The binder covers a patch of β-sheet and adjoining loops on the bacterial endoribonuclease YbeY, where acidic side chains lie among aromatic, aliphatic and small polar ones. The structures and outcomes here are all model predictions, so experiments might show something different.

Target sequence: MPLKPLALSLQWGRFDAAAAQRSALPRHLIRRWIRHALTTDAEITVRIVGADEGRQLNRTYRNKDYATNVLTFVYSQAPLVTADLLLCAPVIEREAQQQGKHLQAHYAHMLVHGTLHAQGWDHEGSADADAMQARETQIMQALGFADPYARQPG

Starting nanobody (VHH): QVQLVESGGGLVQAGGSLRLSCAASGFTIDVWRMEWYRQAPGKEREGLALISADGHGTRYADSVKGRFTISRDNAKNTVYLQMNSLKPEDTAVYYCNVFRRLSIGLADSYWGQGTQVTVSA

The predicted pose of the binder on its target:
């Protein structure tokens, strides 16, 4: 099988919409989305949080006093990727609504994006950013989603 | 104070074997994944092997798979790297590492000072 092994720890923070978000984001889909972005074995913790915890973590670790959609903490890359991905549910939901995207598609994109960052893909120069976006689009389309960077009306 | 001290390096001819040791102090290794890395002059540090806390989960870089074996002895607070069929390209400083993930976004990583391995043709 070409997909790399993943040890996934999925954690849900406490927030009002957690149950509804959890039912829309079953563990097997989150696992599938991450695995399609892997080229190396990985141990990844995904924590999905509300706005208060997301703001607190972004303040603590990035010195920014607002919640952001995804925070990536990379601890190792080879021979095993070890990373934490923190996803802020209300931010991701709001972005999906504003961009006219299905919630699952936007979550999948955030997880693919964070997983590529964990493996060393990043913003080192504009050519690297273009290459990363092209790779994200390839993975998302292989998963059956639309191009996440396609222009949207409005 | 967390310390990792590597030993067992030296000069060896190609095809030979060495066993490296990593003695830990200031913490017990029994609940932590332990890792070996190496760095040759002018090159980036390369992850080689890791072993889970219970000793059953091991992974190896392709460059050393089948030749190197990581092991641990939690009672002695020590991790080992058995290196067989050594090649000149294995010449490097070898480092032991502990990675301690405490909670989401919070982790510690500690390195030893390294031990030199030189493999002659």
């Amino acid at each position: 099988m070409p997909l790399k092994p993943l040890a996934l720890s999925l954690q849900w923070g406490r927030f009002d919409a957690a149950a509804a978000q959890r039912s829309a984001l079953p563990r097997h889909l989150i696992r599938r989305w991450i695995r399609h972005a892997l080229t190396t074995d990985a141990e990844i913790t995904v924590r999905i949080v509300g706005a208060d915890e997301g703001r607190q973590l972004n303040r603590t670790y990035r010195n920014k006093d607002y919640a952001t959609n995804v925070l990536t903490f990379v601890y190792s890359q080879a021979p095993l990727v070890t990373a934490d991905l923190l996803l802020c549910a209300p931010v991701i939901e709001r972005e999906a609504q504003q961009q006219g995207k299905h919630l699952q598609a936007h979550y999948a994109h955030m997880l693919v994006h964070g997983t590529l960052h964990a493996q060393g893909w990043d913003h080192e120069g504009s050519a690297d950013a273009d290459a990363m976006q092209a790779r994200e689009t390839q993975i998302m389309q292989a998963l059956g989603f639309a191009d996440p960077y396609a222009r949207q009306p409005g | 104070q967390v310390q990792l001290v590597e030993s067992g390096g030296g000069l060896v001819q190609a095809g030979g074997s060495l066993r490296l040791s990593c003695a830990a102090s200031g913490f017990t290794i029994d609940v932590w994944r332990m890792e070996w890395y190496r760095q040759a002059p002018g090159k980036e540090r390369e992850g080689l092997a890791l072993i889970s806390a219970d000793g059953h989960g091991t992974r190896y870089a392709d460059s050393v798979k089948g030749r190197f074996t990581i092991s641990r002895d939690n009672a002695k607070n020590t991790v080992y790297l058995q290196m067989n069929s050594l090649k000149p390209e294995d010449t490097a400083v070898y480092y032991c590492n502990v990675f301690r993930r405490l909670s989401i976004g919070l982790a510690d990583s500690y390195w030893g000072q390294g031990t030199q391995v030189t493999v002659s043709a």

Residues are numbered sequentially along each chain, without an antibody scheme. At the start, the binder's R33 in CDR1 and R59 in CDR2 form salt bridges with target E43 and D41, respectively, while CDR3 lies across target T45, R47, Y75, T82 and D84. This nanobody is the first lead, and each design is built on and compared with the current lead.

## Design 1: F99N and A107V

Together, F99N and A107V in CDR3 make predicted binding weaker. In the lead, both residues rest against target Y75, and F99 also meets target T82. The variant has no reliable pose. Trading a phenyl ring for a small amide may cost nonpolar contact, but this pair alone cannot separate the two effects.

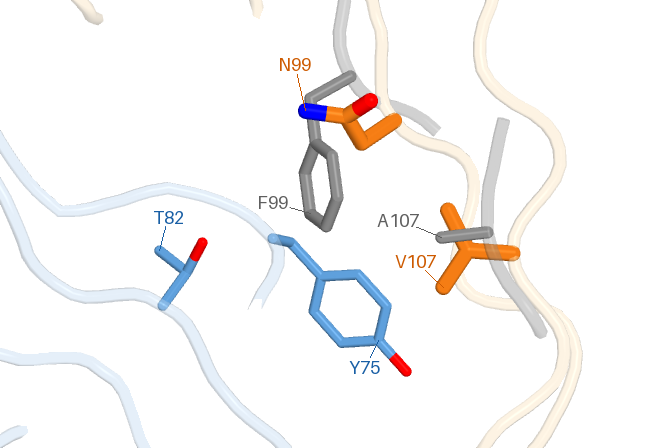
F99N and A107V beside target Y75 and T82, with old side chains gray, new ones orange and target residues blue. These views use one predicted model apiece and draw its polar contacts as dashes; the text goes by what most predictions agree on, which may be fewer bonds.

## Design 2: R101Y

With R101Y in CDR3, the binder is expected to bind much worse. The arginine lies against target T45 and forms a salt bridge with target D84. The variant cannot be placed confidently, but a neutral tyrosine cannot keep that charge pair, a likely reason for the drop.

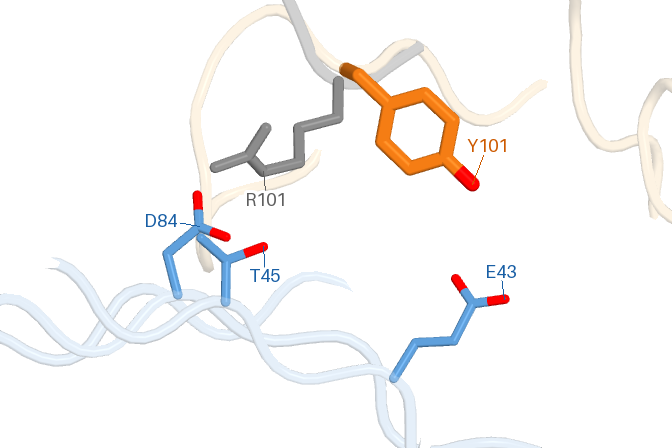
R101Y laid onto the lead's pose, near target E43, T45 and D84.

## Design 3: G47V and L48Y

The G47V and L48Y variant is predicted to perform worse than the current lead. These framework residues only graze the target, G47 at A78 and P79, and L48 at P79. No dependable pose emerges, and such light contacts explain little. The added bulk might crowd the target loop or disturb the framework.

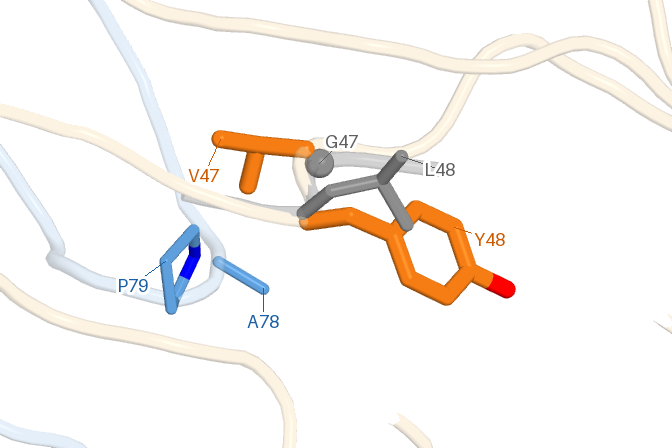
G47V and L48Y laid onto the lead's pose, near target A78 and P79.

## Design 4: G105S

The G105S variant shows much poorer modelled binding. This CDR3 glycine makes backbone hydrogen bonds to target Y75 and D84. Serine adds a small polar side chain, but its placement is uncertain, and the contacts do not explain so large a loss.

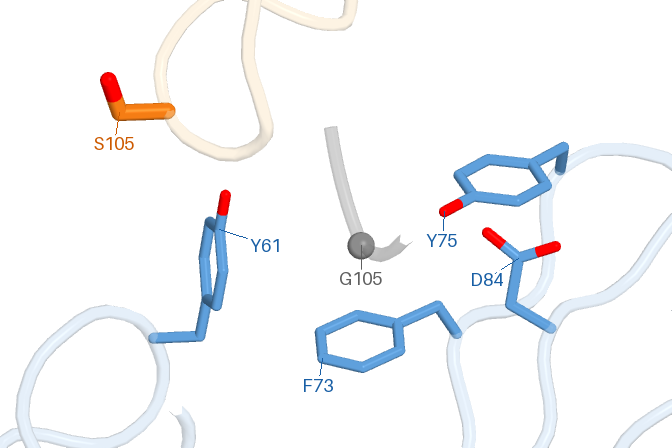
G105S laid onto the lead's pose, among target Y61, F73, Y75 and D84.

## Design 5: R101K and G105T

R101K with G105T gives a better predicted binder, which becomes the current lead. K101 keeps the salt bridge to target D84, hydrogen bonds to T45 and touches Y75. T105 retains the backbone bond to target D84 and gives up the one to Y75, while gaining a hydrogen bond to Y61 and packing against Y61, F73 and L86. The binder's I104 also gains contact with target L86.

Threonine has a methyl group that serine lacks, which may suit these aromatic neighbours. The lysine arrives with it, however, so this design credits neither mutation alone.

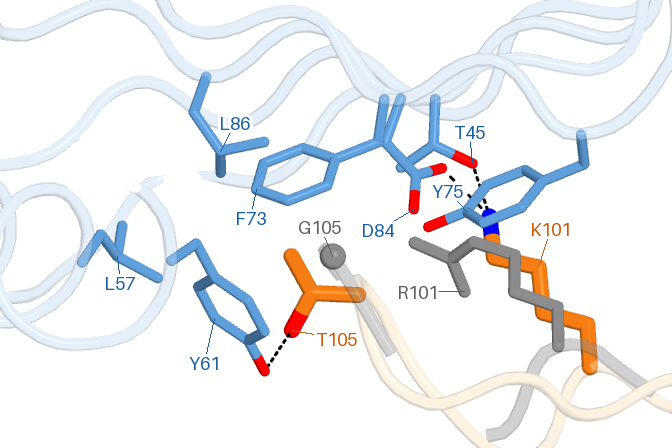
R101K and G105T with target T45, Y61, F73, Y75, D84 and L86.

## Design 6: A107V

A107V makes computed binding stronger and is carried forward. Like alanine, valine sits against target Y75, and its extra methyl groups probably cover the ring better. The binder's R59 also picks up contact with target L80. The benefit points to F99N as the liability in design 1, although the background differs.

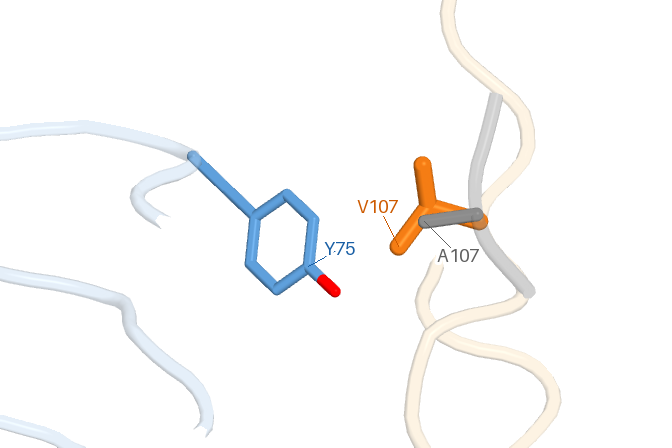
A107V beside target Y75.

## Design 7: I104F

With I104F in CDR3, the binder is expected to bind better, and this becomes the current lead. Phenylalanine keeps isoleucine's contacts with target T45, R47, D84 and L86 and adds L85. A broad, flat ring plausibly covers this stretch of sheet more fully than a branched chain.

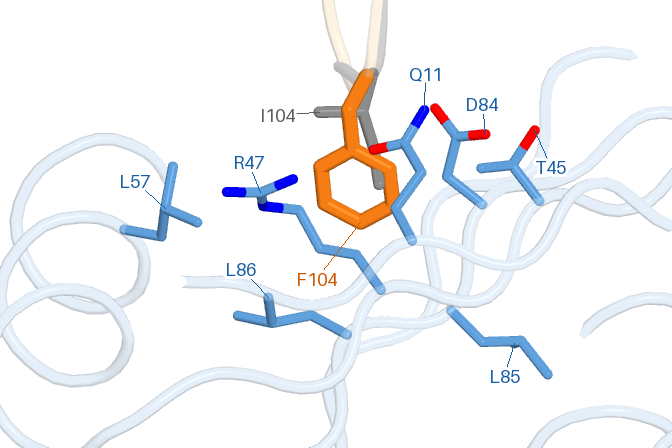
I104F among target T45, R47, D84, L85 and L86.

## Design 8: D108I

The D108I variant is predicted to perform about on par with the current lead and is not kept. Neither side chain at this CDR3 position holds a steady contact with the target, which may be why removing the charge matters little. The binder's L50 loses contact with target P79 at no evident cost.

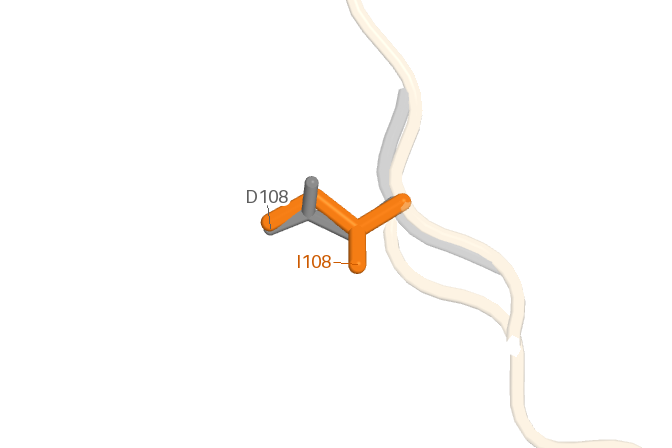
D108I, with no target residue close enough to draw.

## Design 9: F99T

The F99T variant shows much poorer predicted binding. Phenylalanine spans target Y75 and T82, whereas threonine makes no lasting contact. The hydrogen bond from binder R33 to target T82 also disappears, suggesting that the ring both supplies packing and supports a neighbouring interaction.

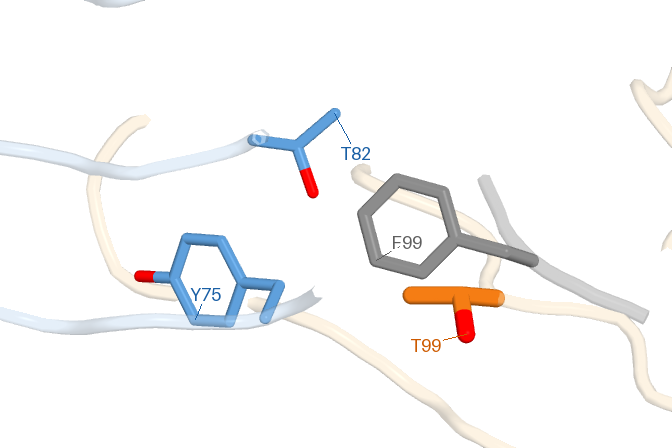
F99T beside target Y75 and T82.

## Design 10: F104Y and V107W

F104Y with V107W is computed to be a far worse binder. In the lead, F104 lies on the target's sheet and V107 against target Y75, but the variant finds no convincing pose. The added hydroxyl may be hard to accommodate, or tryptophan may be too large. Neither is tested alone.

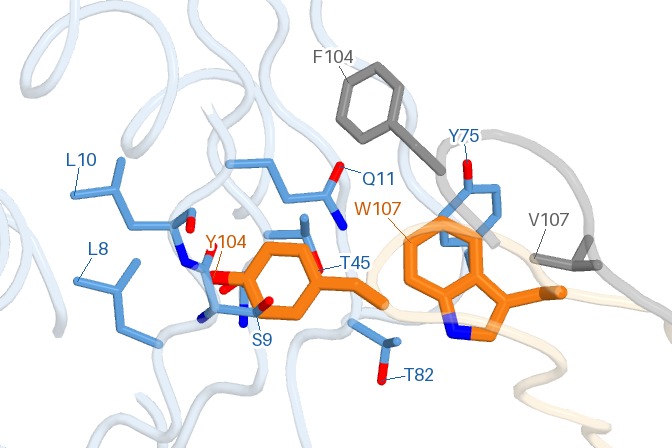
F104Y and V107W laid onto the lead's pose, with target residues including Q11, T45, Y75 and T82.

## Design 11: G47P

G47P makes predicted binding much weaker. The framework glycine only brushes target A78 and P79, and the variant's pose is unresolved. Proline restricts the backbone and removes an amide hydrogen. Taken with design 3, this suggests that the position needs glycine's small size or flexibility.

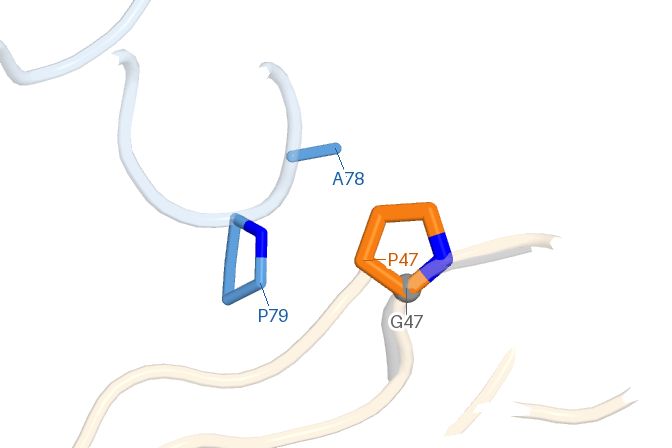
G47P laid onto the lead's pose, near target A78 and P79.

## Design 12: V107G

With V107G, the binder is expected to bind much worse. Glycine removes the side chain that meets target Y75 and may loosen CDR3, and no reliable pose remains. This agrees with valine's advantage over alanine: some nonpolar bulk seems useful here.

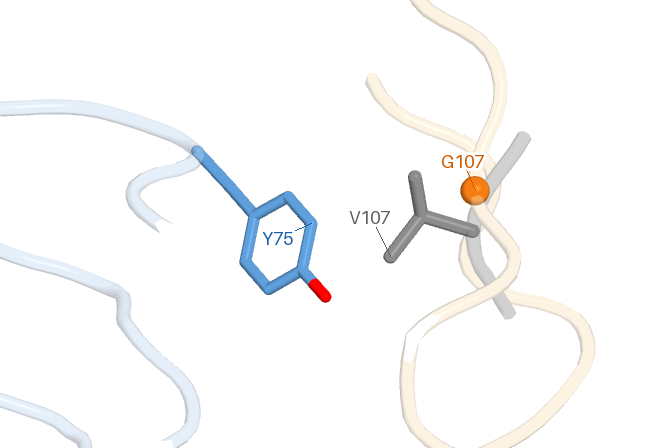
V107G beside target Y75.

## Design 13: F99L and T105G

The F99L and T105G variant is predicted to perform far worse than the current lead. L99 still reaches target Y75 but no longer T82. G105 makes backbone hydrogen bonds to target Y61 and D84, yet lacks threonine's packing against Y61 and F73. The binder's F104 gains contact with target F73, apparently too little to offset the losses. Either mutation could contribute.

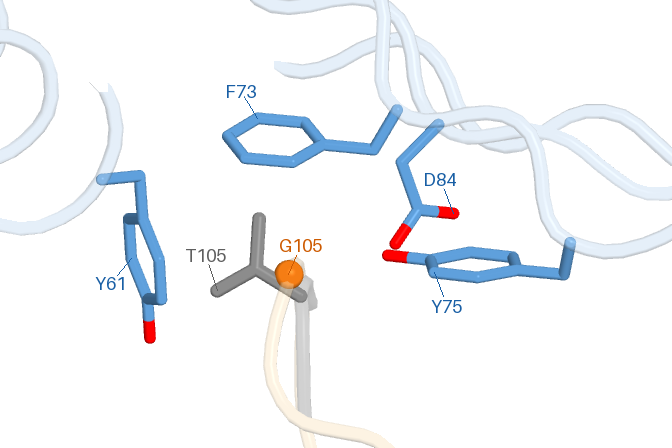
T105G among target Y61, F73, Y75 and D84.

## Design 14: T105G

T105G alone shows poorer modelled binding. Glycine bonds through its backbone to target Y75 and D84, but the hydrogen bond to Y61 and threonine's packing against Y61 and F73 are gone, although binder F104 again reaches F73. This isolates a benefit from threonine. The larger drop in design 13 implies that F99L carries its own cost.

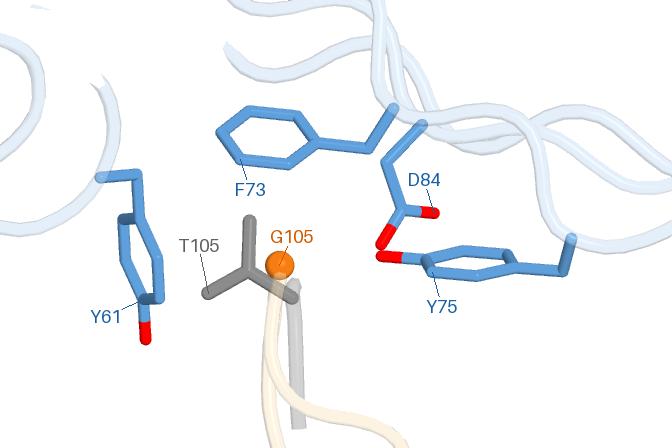
T105G with target Y61, F73, Y75 and D84.

## Design 15: L50E and T105S

L50E with T105S gives a far worse predicted binder. In the lead, CDR2's L50 rests on target P79 and L80, and T105 meets target Y61 and F73. The variant cannot be positioned with confidence. Placing a charge against nonpolar loop residues and removing threonine's methyl could both hurt, but their shares are unknown.

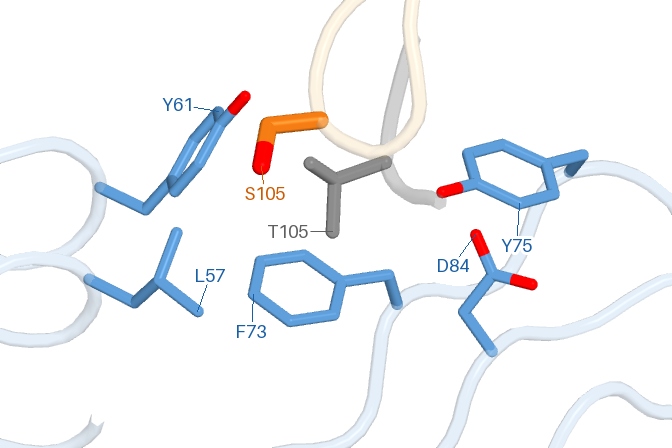
T105S laid onto the lead's pose, among target L57, Y61, F73, Y75 and D84.

## Design 16: F104D

F104D makes computed binding much weaker. It removes the ring covering target T45, R47 and D84 through L86, and leaves no trustworthy pose. Aspartate offers little nonpolar surface and may also be repelled by target D84.

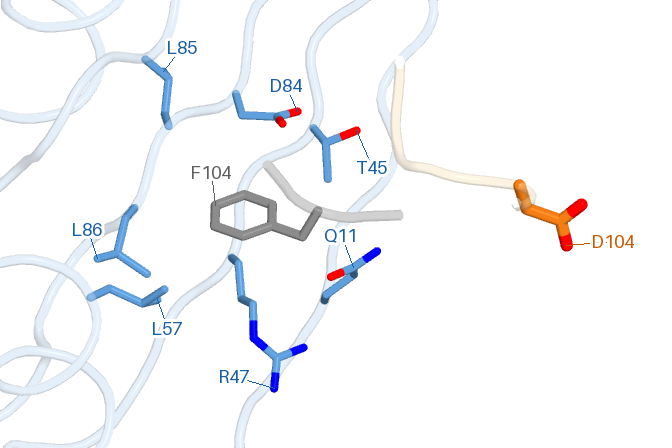
F104D laid onto the lead's pose, near target T45, R47, D84, L85 and L86.

## Design 17: F104L

With F104L, the binder is expected to bind much worse. Leucine is nonpolar like the ring it replaces on the target's sheet, yet the variant has no settled pose. Since isoleucine also trails phenylalanine, shape and reach appear to matter beyond hydrophobicity.

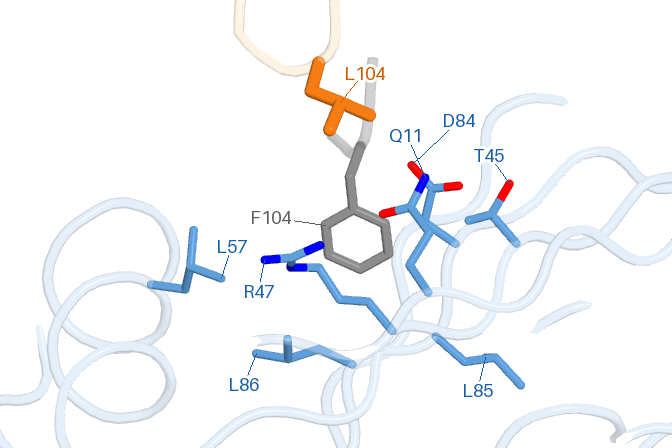
F104L laid onto the lead's pose, near target T45, R47, D84, L85 and L86.

## The final design

Design 7 is the best overall, carrying R101K, I104F, G105T and A107V. It is predicted to bind far better than the starting nanobody, with a confidently modelled interface.

Final sequence: QVQLVESGGGLVQAGGSLRLSCAASGFTIDVWRMEWYRQAPGKEREGLALISADGHGTRYADSVKGRFTISRDNAKNTVYLQMNSLKPEDTAVYYCNVFRKLSFTLVDSYWGQGTQVTVSA

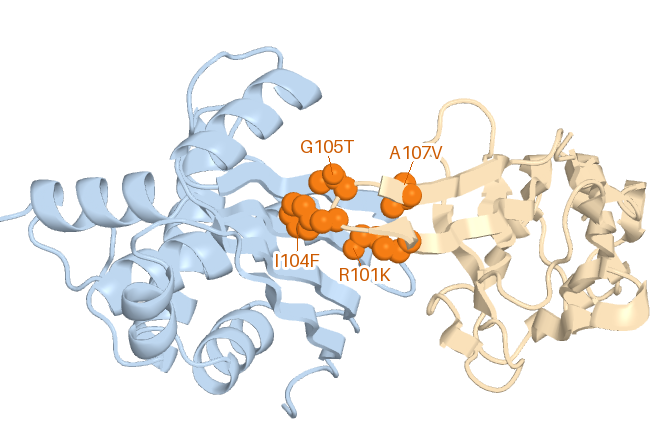
The final complex, with the target pale blue, the binder pale orange and side chains that differ from the start as orange spheres.

## What this target wants

The predictions favor a CDR3 that combines close nonpolar packing with a positive charge near target D84. On the binder, that means phenylalanine at 99 to span target Y75 and T82, a cation such as lysine at 101, and phenylalanine at 104 to cover the sheet. Threonine suits 105, beside target Y61 and F73, and valine suits 107, against target Y75. Outside CDR3, binder L50 covers target P79 and L80, while binder R33 and R59 pair with target E43 and D41, though neither arginine is tested by mutation.

The predictions argue against smaller side chains at binder positions 99 and 107, tyrosine at 101, aliphatic or acidic residues at 104, glycine or serine at 105, and proline at 47. G47V, L48Y, L50E, F104Y and V107W also merit caution, although each appears only in a pair.